# Substitutions in a minibinder against prefoldin subunit 2

The target is prefoldin subunit 2 from Oikopleura dioica.

Target sequence: MSGQPGKEEIIQHFQLLCNQQRQLQTKLAEIRMERGEHDIVAETLKNVPAERKCWRLVGGVLTERKVSEVLPALENQVTGLANVMSSLEQQMNIKAKDITNYREKHQIMIKGQAPAGANPSAKKQNAGVLVQ

Starting binder sequence: DDDDESEAERKAYVASAILQYKIALRQLEKAARRRRRNEDDDDDDDDEEEARRYARHLRRLREIFKQQHPRLDPDSELYRQLVRLERRRRRLQ

Backbone model:
């Protein structure tokens, strides 16, 4: 039962945190793109008479609907995607802080980057850990 | 009427269909990734039926695009989106 992680465990955990950050970045980029796609179509539909036909996927069924039905649904979807983006942005902020704190705690050095939190007091790991 | 169909009206019709194509394609890509993980679960039959529904929708959207394709400007963003979506669809097969 170890209360102190070894050098290899420190590197693995730091890599896990970075992988989680990359996954959040990828998801956020996807949601940004989806929101932009929905928003562009919603703006396009605003310039078209309400009785004109367009397509909507409803409950897994593709249907041809009027603009008057589709536009509010798209606007609601844009709002929902914006809420998801807000949540992901918060998760990104938390993850970034977790990474910074872990890097400072173990004096992890990323190639080409200065050590975070160069605190000269009690040092448990003088050499730090190099990660690419 | 249709003789005076504006560019905005044609763009809206095609753009809404493109959006639905993207949604269906994403769902099929997700279903394909779940199958690769080899998870045996009672919910797999529901997932396979949902994937078949989206595959039918994608085929319907492709027929709509065939009808609209000759009317689209080859230099337009909508045309470029159709080409990109077709490349993504081919990778799924």
């Amino acid at each position: 039962m170890s209360g102190q992680p070894g050098k290899e465990e420190i590197i693995q955990h730091f890599q896990l945190l970075c992988n989680q950050q990359r996954q959040l970045q990828t998801k956020l980029a996807e949601i940004r793109m989806e929101r932009g796609e929905h928003d562009i179509v919603a703006e396009t539909l605003k310039n078209v008479p309400a009785e004109r036909k367009c397509w909507r996927l409803v409950g897994g069924v593709l249907t041809e609907r009027k603009v008057s039905e589709v536009l509010p649904a798209l606007e609601n979807q844009v709002t929902g995607l914006a809420n998801v983006m807000s949540s992901l942005e918060q998760q990104m902020n938390i993850k970034a802080k977790d990474i910074t704190n872990y890097r400072e705690k173990h004096q992890i050095m990323i190639k080409g980057q200065a050590p975070a939190g160069a605190n000269p007091s009690a040092k448990k790991q003088n050499a730090g850990v190099l990660v690419q | 009427d249709d003789d005076d169909e504006s560019e905005a009206e044609r763009k809206a019709y095609v753009a809404s269909a493109i959006l639905q194509y993207k949604i269906a394609l994403r769902q099929l890509e997700k279903a394909a990734r779940r199958r690769r993980r080899n998870e045996d679960d009672d919910d797999d039959d529901d997932d396979e039926e949902e994937a078949r529904r989206y595959a039918r929708h994608l085929r319907r959207l492709r027929e709509i695009f065939k009808q609209q394709h000759p009317r689209l400007d080859p230099d337009s963003e909508l045309y470029r989106q159709l080409v990109r979506l077709e490349r993504r669809r081919r990778r799924l097969q």

All structures and changes in binding described here are computed, and none is measured.

## Round 1: His57Val

According to the prediction, His57Val makes the binder far better at holding the target. In the binder's second helix, histidine lies against target Leu57 and hydrogen-bonds to the backbone of target Gly60, Val61 and Leu62. Valine keeps only the Leu57 contact. A small nonpolar residue may suit this hydrophobic patch, although the contacts alone do not explain the gain. The variant becomes the baseline, the best design so far.

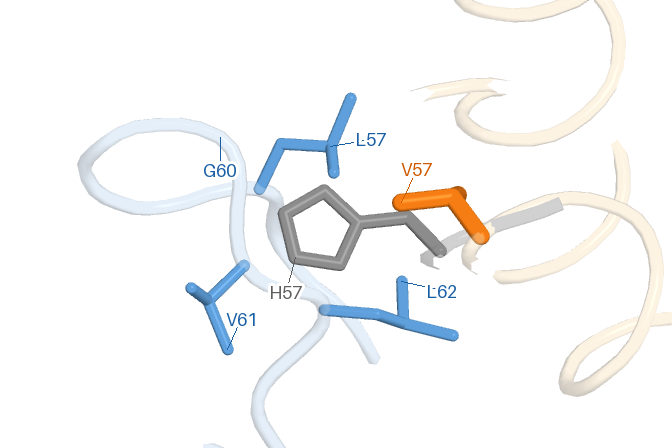
His57Val near target Leu57, Gly60, Val61 and Leu62, with the old side chain gray, the new one orange and target residues blue. In every panel, a dashed line is a polar contact in that particular model; the discussion ignores those that don't recur across predictions.

## Round 2: Ala8Ile

Against the target, the Ala8Ile variant is predicted to perform worse than the baseline. Like alanine, this first-helix isoleucine only grazes target Val48, while binder Glu9 loses its packing against target Val48 and Pro49. The added bulk may displace its neighbor, and alanine stays.

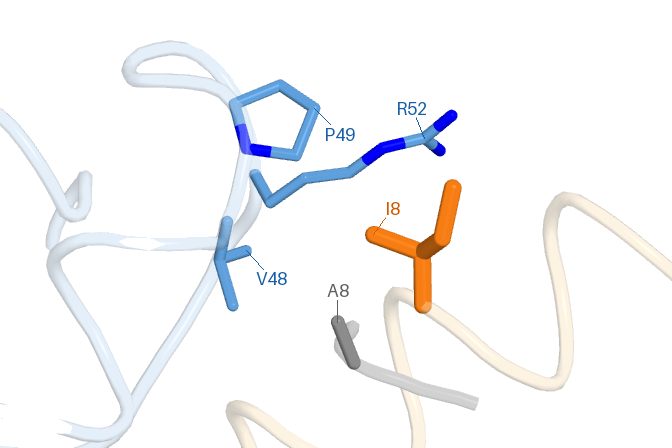
Ala8Ile near target Val48, Pro49 and Arg52, with the old binder laid onto the new pose.

## Round 3: Lys22Val, Arg26Gln and Arg53Gln

Applied to the baseline, Lys22Val, Arg26Gln and Arg53Gln are predicted to disfavor binding. The new residues still touch target Glu37, Glu34 and Gly60, respectively, but the salt bridges from binder Lys22 and Arg26 to target Glu37 disappear. Neutral side chains probably serve this acidic helix less well, and the set is dropped.

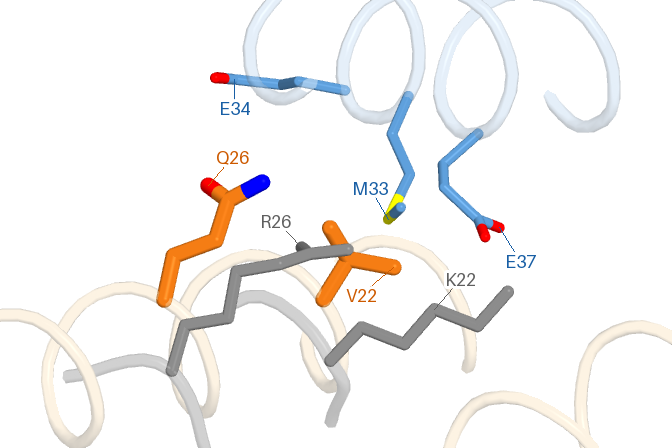
Arg26Gln and Lys22Val beside target Met33, Glu34 and Glu37.

## Round 4: Glu9Ser, Tyr13Trp and Arg26Lys

The prediction is that Glu9Ser, Tyr13Trp and Arg26Lys leave the binder worse at holding the target. Serine forfeits the salt bridge to target Arg52, and tryptophan still reaches target Trp55 and Glu64 but leaves Lys53. Lysine, though positive, loses the bridge to target Glu37. Any of these losses could matter, and the baseline stands.

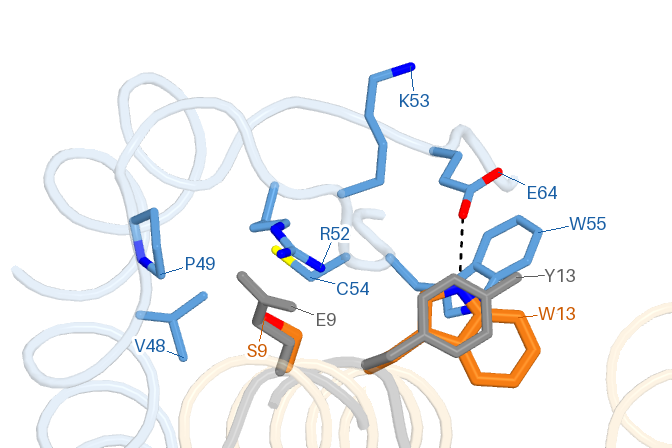
Tyr13Trp and Glu9Ser with target Val48, Pro49, Arg52, Lys53, Trp55 and Glu64.

## Round 5: Asp1Trp, Arg26Asn and Arg53Thr

The variant with Asp1Trp, Arg26Asn and Arg53Thr is expected to perform worse than the baseline. Binder position 1 stays clear of the target, and threonine preserves the contact with target Gly60. The likeliest cause is the short, neutral asparagine, which reaches neither target Glu34 nor Glu37. None is retained.

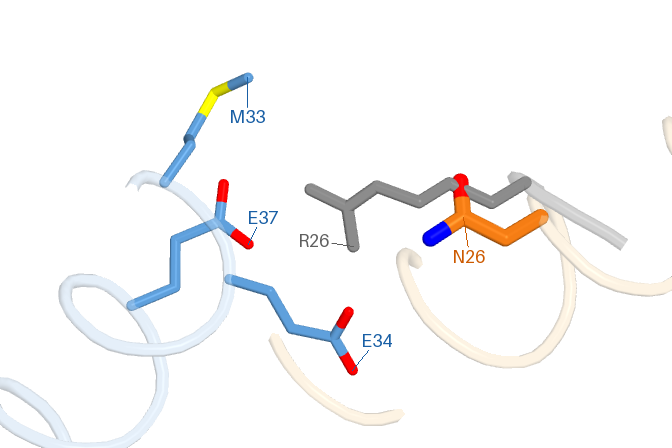
Arg26Asn opposite target Met33, Glu34 and Glu37.

## Round 6: Asp2Ser, Ser16Tyr, Leu19Arg and Lys22Gln

Applied together, Asp2Ser, Ser16Tyr, Leu19Arg and Lys22Gln strongly disfavor predicted binding. Binder position 2 has no steady contact either way. Arginine takes over the bridge to target Glu37 that glutamine gives up, but lacks leucine's contact with target His38. Tyrosine packs against target Val41 and Leu45 rather than Cys54 and Trp55, and binder Gln20 loses target Arg56 and Leu62. This suggests crowding at the center of the interface, and the set is discarded.

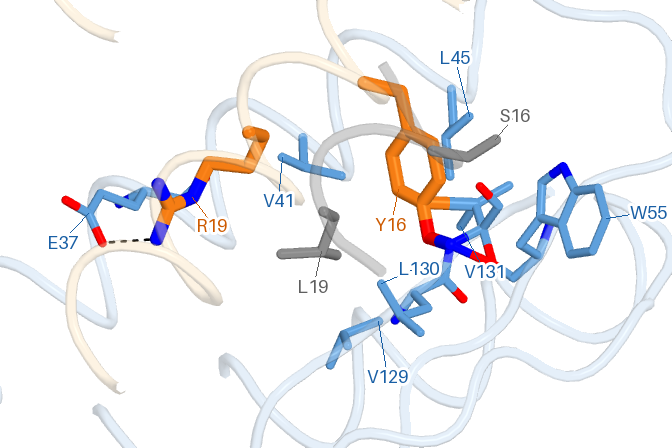
Ser16Tyr and Leu19Arg among target Glu37, Val41, Leu45, Trp55 and Val129 to Val131.

## Round 7: Glu9Asp

In the prediction, Glu9Asp makes the binder worse at holding the target. Aspartate preserves the salt bridge to target Arg52 but, being one methylene shorter, no longer lies against target Val48 and Pro49. That lost packing plausibly explains the result, and the baseline keeps glutamate.

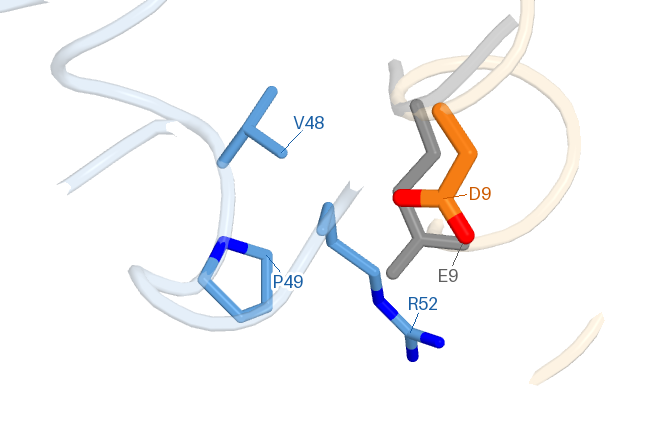
Glu9Asp beside target Val48, Pro49 and Arg52.

## Round 8: Arg26Val, Arg60Asn, Leu61Val and Ile64Val

The variant carrying Arg26Val, Arg60Asn, Leu61Val and Ile64Val is predicted to perform far worse than the baseline and is set aside. Its placement on the target is too uncertain to read contacts from. Besides removing the charge at binder position 26, it shortens the second-helix residues that cover target Trp55 and Leu62, including Arg60, which hydrogen-bonds to the Leu62 backbone.

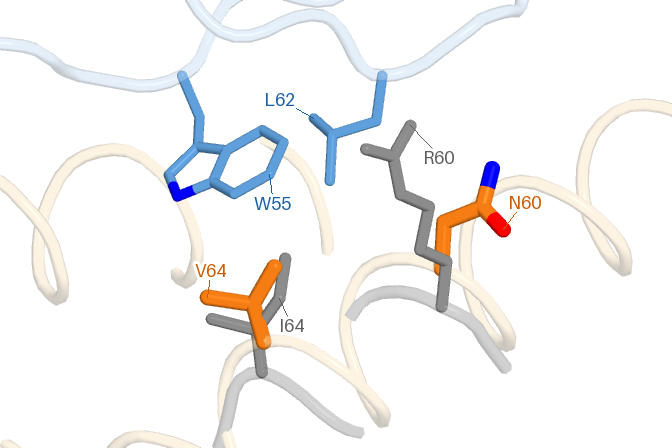
Arg60Asn and Ile64Val near target Trp55 and Leu62.

## Round 9: Asp44Gly

Applied to the baseline, Asp44Gly is predicted to be roughly binding-neutral. Neither residue makes steady contact with the target from this second-helix position, which probably explains the indifference. Aspartate is kept.

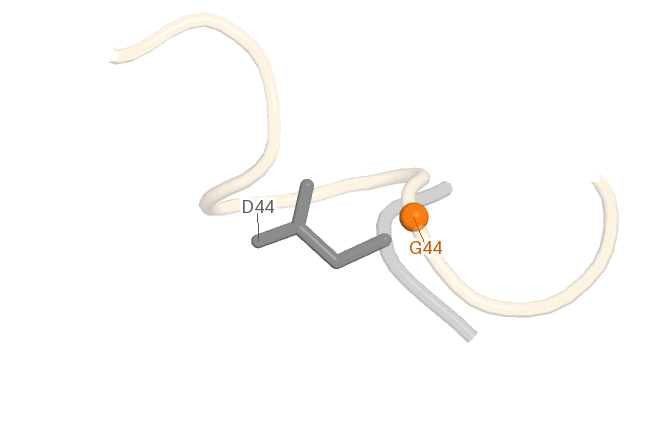
Asp44Gly, with no target residue close enough to be drawn.

## Round 10: Ala8Gly, Tyr13Phe, Gln20Glu and Lys22Pro

According to the prediction, Ala8Gly, Tyr13Phe, Gln20Glu and Lys22Pro make the binder far worse at holding the target, and no reliable complex emerges. Glycine and proline may destabilize the first helix. The set also removes tyrosine's hydroxyl and the bridge from Lys22 to target Glu37, and charges a residue that lies against target Trp55, Leu57 and Leu62. It is not adopted.

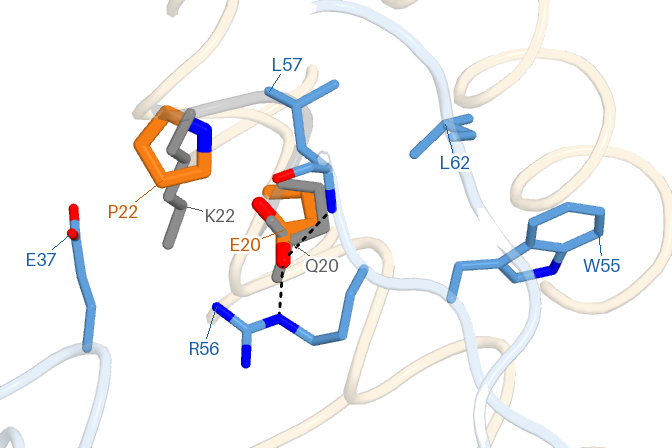
Gln20Glu and Lys22Pro with target Glu37, Trp55, Arg56, Leu57 and Leu62.

## Round 11: Asp1Glu, Glu9Pro, Arg26Leu and Leu61Ile

Against the target, the variant with Asp1Glu, Glu9Pro, Arg26Leu and Leu61Ile is expected to fare far worse than the baseline. Its binding geometry is uncertain, but proline and leucine cannot form the earlier salt bridges to target Arg52 and Glu37. Proline may also distort the first helix. The baseline is unchanged.

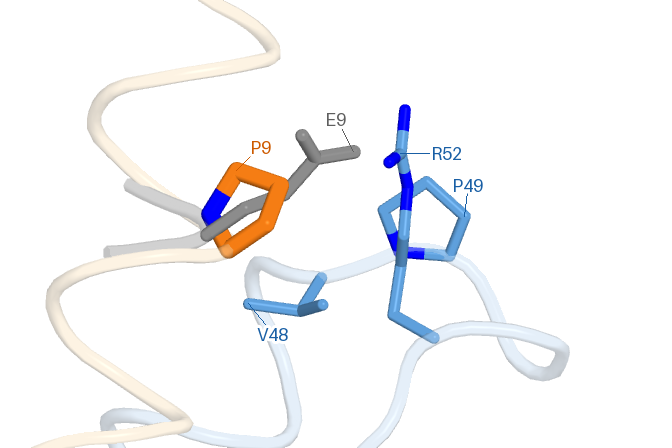
Glu9Pro near target Val48, Pro49 and Arg52.

## Round 12: Glu5Met, Glu9Asp, Ser16Thr and Ile64Val

Applied to the baseline, Glu5Met, Glu9Asp, Ser16Thr and Ile64Val are predicted to favor binding. Threonine keeps serine's hydrogen bond to the backbone of target Trp55 and adds packing against target Leu45, presumably through its methyl group. Methionine, in the binder's opening loop, brushes target Lys53, which gains a salt bridge from binder Asp2. Aspartate still pairs with target Arg52, and valine still touches target Trp55. Since Glu9Asp was unfavorable alone, the others may offset it, but none can be credited individually. All four enter the baseline.

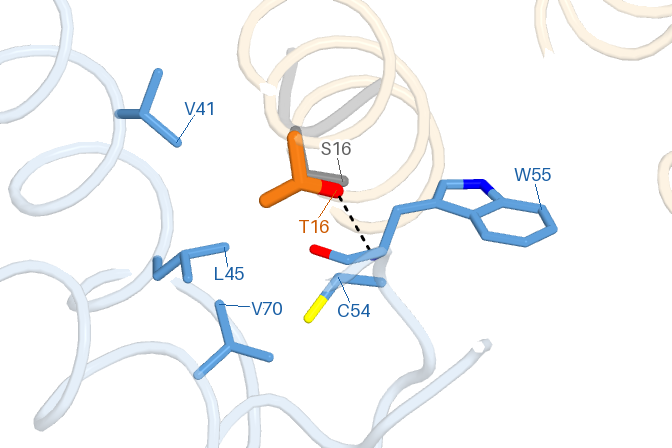
Ser16Thr among target Val41, Leu45, Cys54, Trp55 and Val70.

## Round 13: Ile23Val, Ala32Met and Ala55Arg

The prediction is that Ile23Val, Ala32Met and Ala55Arg make the binder better at holding the target. Valine rests on target Leu57 as isoleucine did, and the other two have no steady target contact. Binder Tyr54 gains a hydrogen bond to the backbone of target Gly60, while binder Gln20 loses its bond to the backbone of target Leu57. These shifts offer no clear explanation. All three are carried forward.

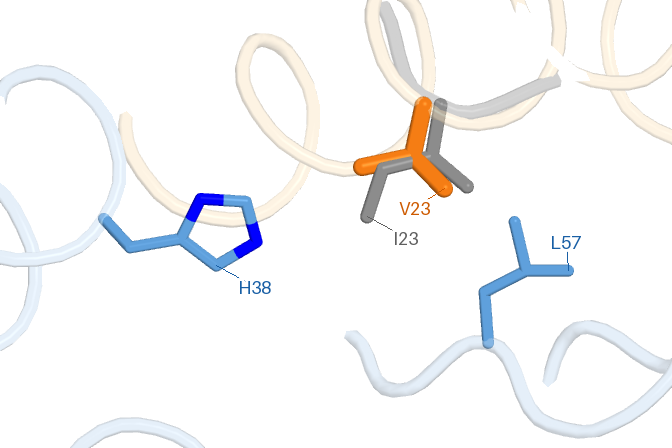
Ile23Val beside target His38 and Leu57.

## Round 14: Met5Glu, Asp9Glu, Ala31Leu and Val57Ile

The variant with Met5Glu, Asp9Glu, Ala31Leu and Val57Ile is predicted to perform worse than the baseline. Binder Glu5 loses methionine's packing against target Lys53, Glu9 merely preserves the pairing with target Arg52, and Leu31 stays off the interface. Isoleucine exchanges target Leu57 for Gly60, and binder Tyr54 also leaves that leucine. Poorer coverage of Lys53 and Leu57 may be responsible, and the set is dropped.

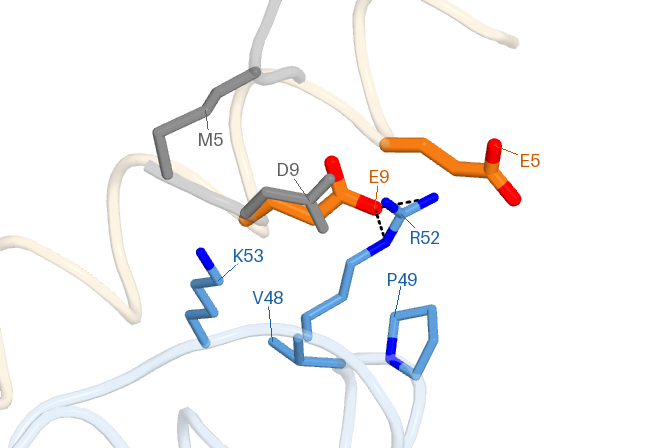
Asp9Glu and Met5Glu near target Val48, Pro49, Arg52 and Lys53.

## Round 15: Lys11His, Tyr13Met, Val23Ile and Arg53Gln

Together, Lys11His, Tyr13Met, Val23Ile and Arg53Gln disfavor predicted binding. Histidine, like lysine, only skims target Thr44. Isoleucine adds contact with target His38, and glutamine hydrogen-bonds to the backbone of target Gly59 and Gly60. Methionine, however, touches target Arg52 instead of Lys53, Trp55 and Glu64, a loss that may outweigh those gains. None is kept.

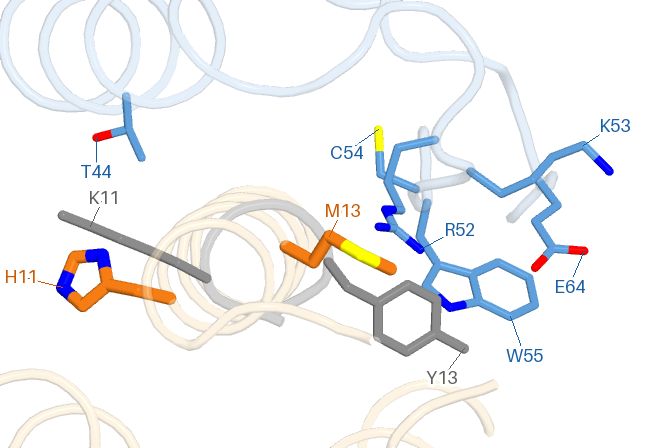
Tyr13Met and Lys11His with target Thr44, Arg52, Lys53, Trp55 and Glu64.

## Round 16: Tyr13Phe

According to the prediction, Tyr13Phe leaves the binder worse at holding the target. The ring still lies against target Lys53 and Trp55, but without a hydroxyl it cannot hydrogen-bond to target Glu64. This lone substitution suggests that the polar tip contributes beyond the aromatic packing, and tyrosine stays.

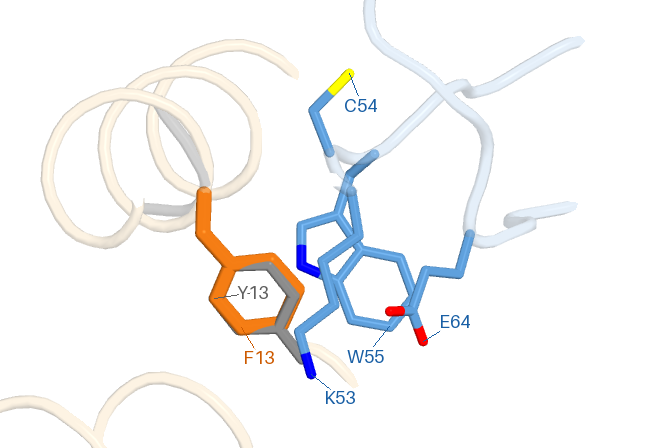
Tyr13Phe beside target Lys53, Cys54, Trp55 and Glu64.

## Round 17: Leu19Met, Lys22Asn, Tyr54Glu and Leu61Ile

Against the target, the variant with Leu19Met, Lys22Asn, Tyr54Glu and Leu61Ile is predicted to perform far worse than the baseline and is discarded. No dependable complex is obtained, so the cause is unresolved. The substitutions alter the leucines touching target Val41 and Leu62, remove a charge facing target Glu37, and replace the ring on target Leu57 with an acid.

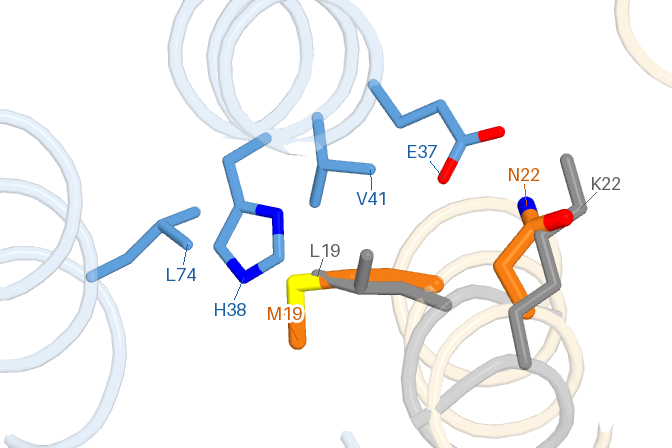
Leu19Met and Lys22Asn near target Glu37, His38, Val41 and Leu74.

## Round 18: Lys11Glu, Ala12Leu and Gln20Ala

Applied to the baseline, Lys11Glu, Ala12Leu and Gln20Ala are expected to disfavor binding. Glutamate loses only a glancing contact with target Thr44, and leucine extends the packing from target Val48 to Leu45 and Cys54. Alanine keeps target Leu57 but abandons Trp55, Arg56 and Leu62, along with the hydrogen bond to the Trp55 backbone. That loss probably dominates, and the baseline stands.

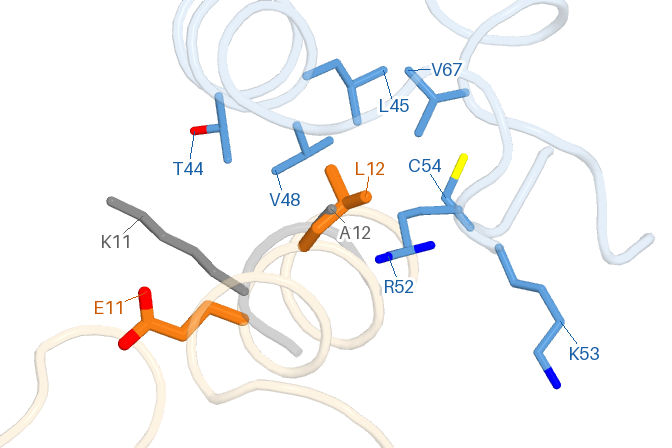
Ala12Leu and Lys11Glu with target Thr44, Leu45, Val48, Arg52, Lys53 and Cys54.

## Round 19: Asp9Arg, Tyr13Trp and Arg26Leu

In the prediction, Asp9Arg, Tyr13Trp and Arg26Leu make the binder far worse at holding the target, and its position becomes uncertain. Arginine would put like charge opposite target Arg52, tryptophan enlarges the ring beside target Trp55, and leucine cannot pair with target Glu34 or Glu37. None is adopted.

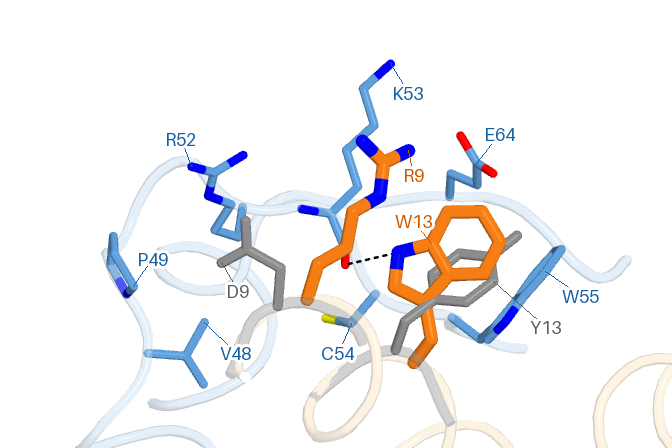
Tyr13Trp and Asp9Arg near target Val48, Pro49, Arg52, Lys53, Trp55 and Glu64.

## The final design and the target's preferences

The best design combines the substitutions of rounds 1, 12 and 13. It is predicted to bind far better than the starting design, through a confidently modelled interface.

Final binder sequence: DDDDMSEADRKAYVATAILQYKVALRQLEKAMRRRRRNEDDDDDDDDEEEARRYRRVLRRLREVFKQQHPRLDPDSELYRQLVRLERRRRRLQ

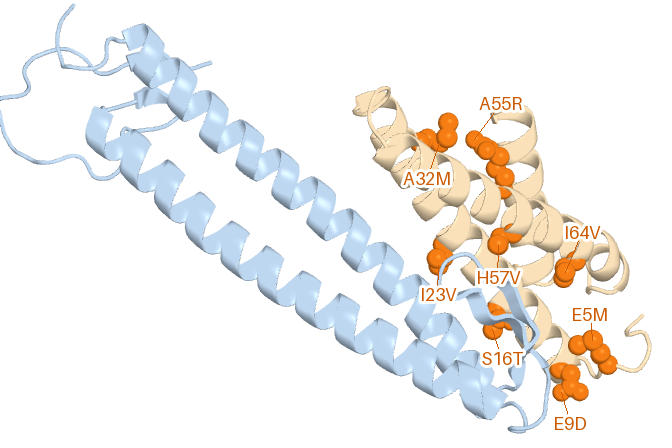
The final complex, with the target pale blue, the binder pale orange and side chains that differ from the start as orange spheres.

The predictions favor close coverage of the target strands bearing Trp55, Leu57 and Leu62. From its first helix, the binder supplies tyrosine at 13 with its hydroxyl on target Glu64, a small hydroxyl-bearing residue at 16, and glutamine at 20 reaching the target backbone. From its second, it supplies Tyr54, Arg60 and aliphatic residues at 57, 61 and 64, with valine clearly preferred to histidine at 57. Binder Leu19 packs against the target helix around Val41.

Around this core, the predictions favor complementary charges: an acid at binder position 9 for target Arg52, and Lys22 and Arg26 for target Glu37 and Glu34. They disfavor isoleucine at binder position 8 and phenylalanine at 13. Designs that remove those charges, put a bulky ring at 16, truncate Gln20 or place proline in the first helix also rank lower, though this evidence comes only from combined substitutions.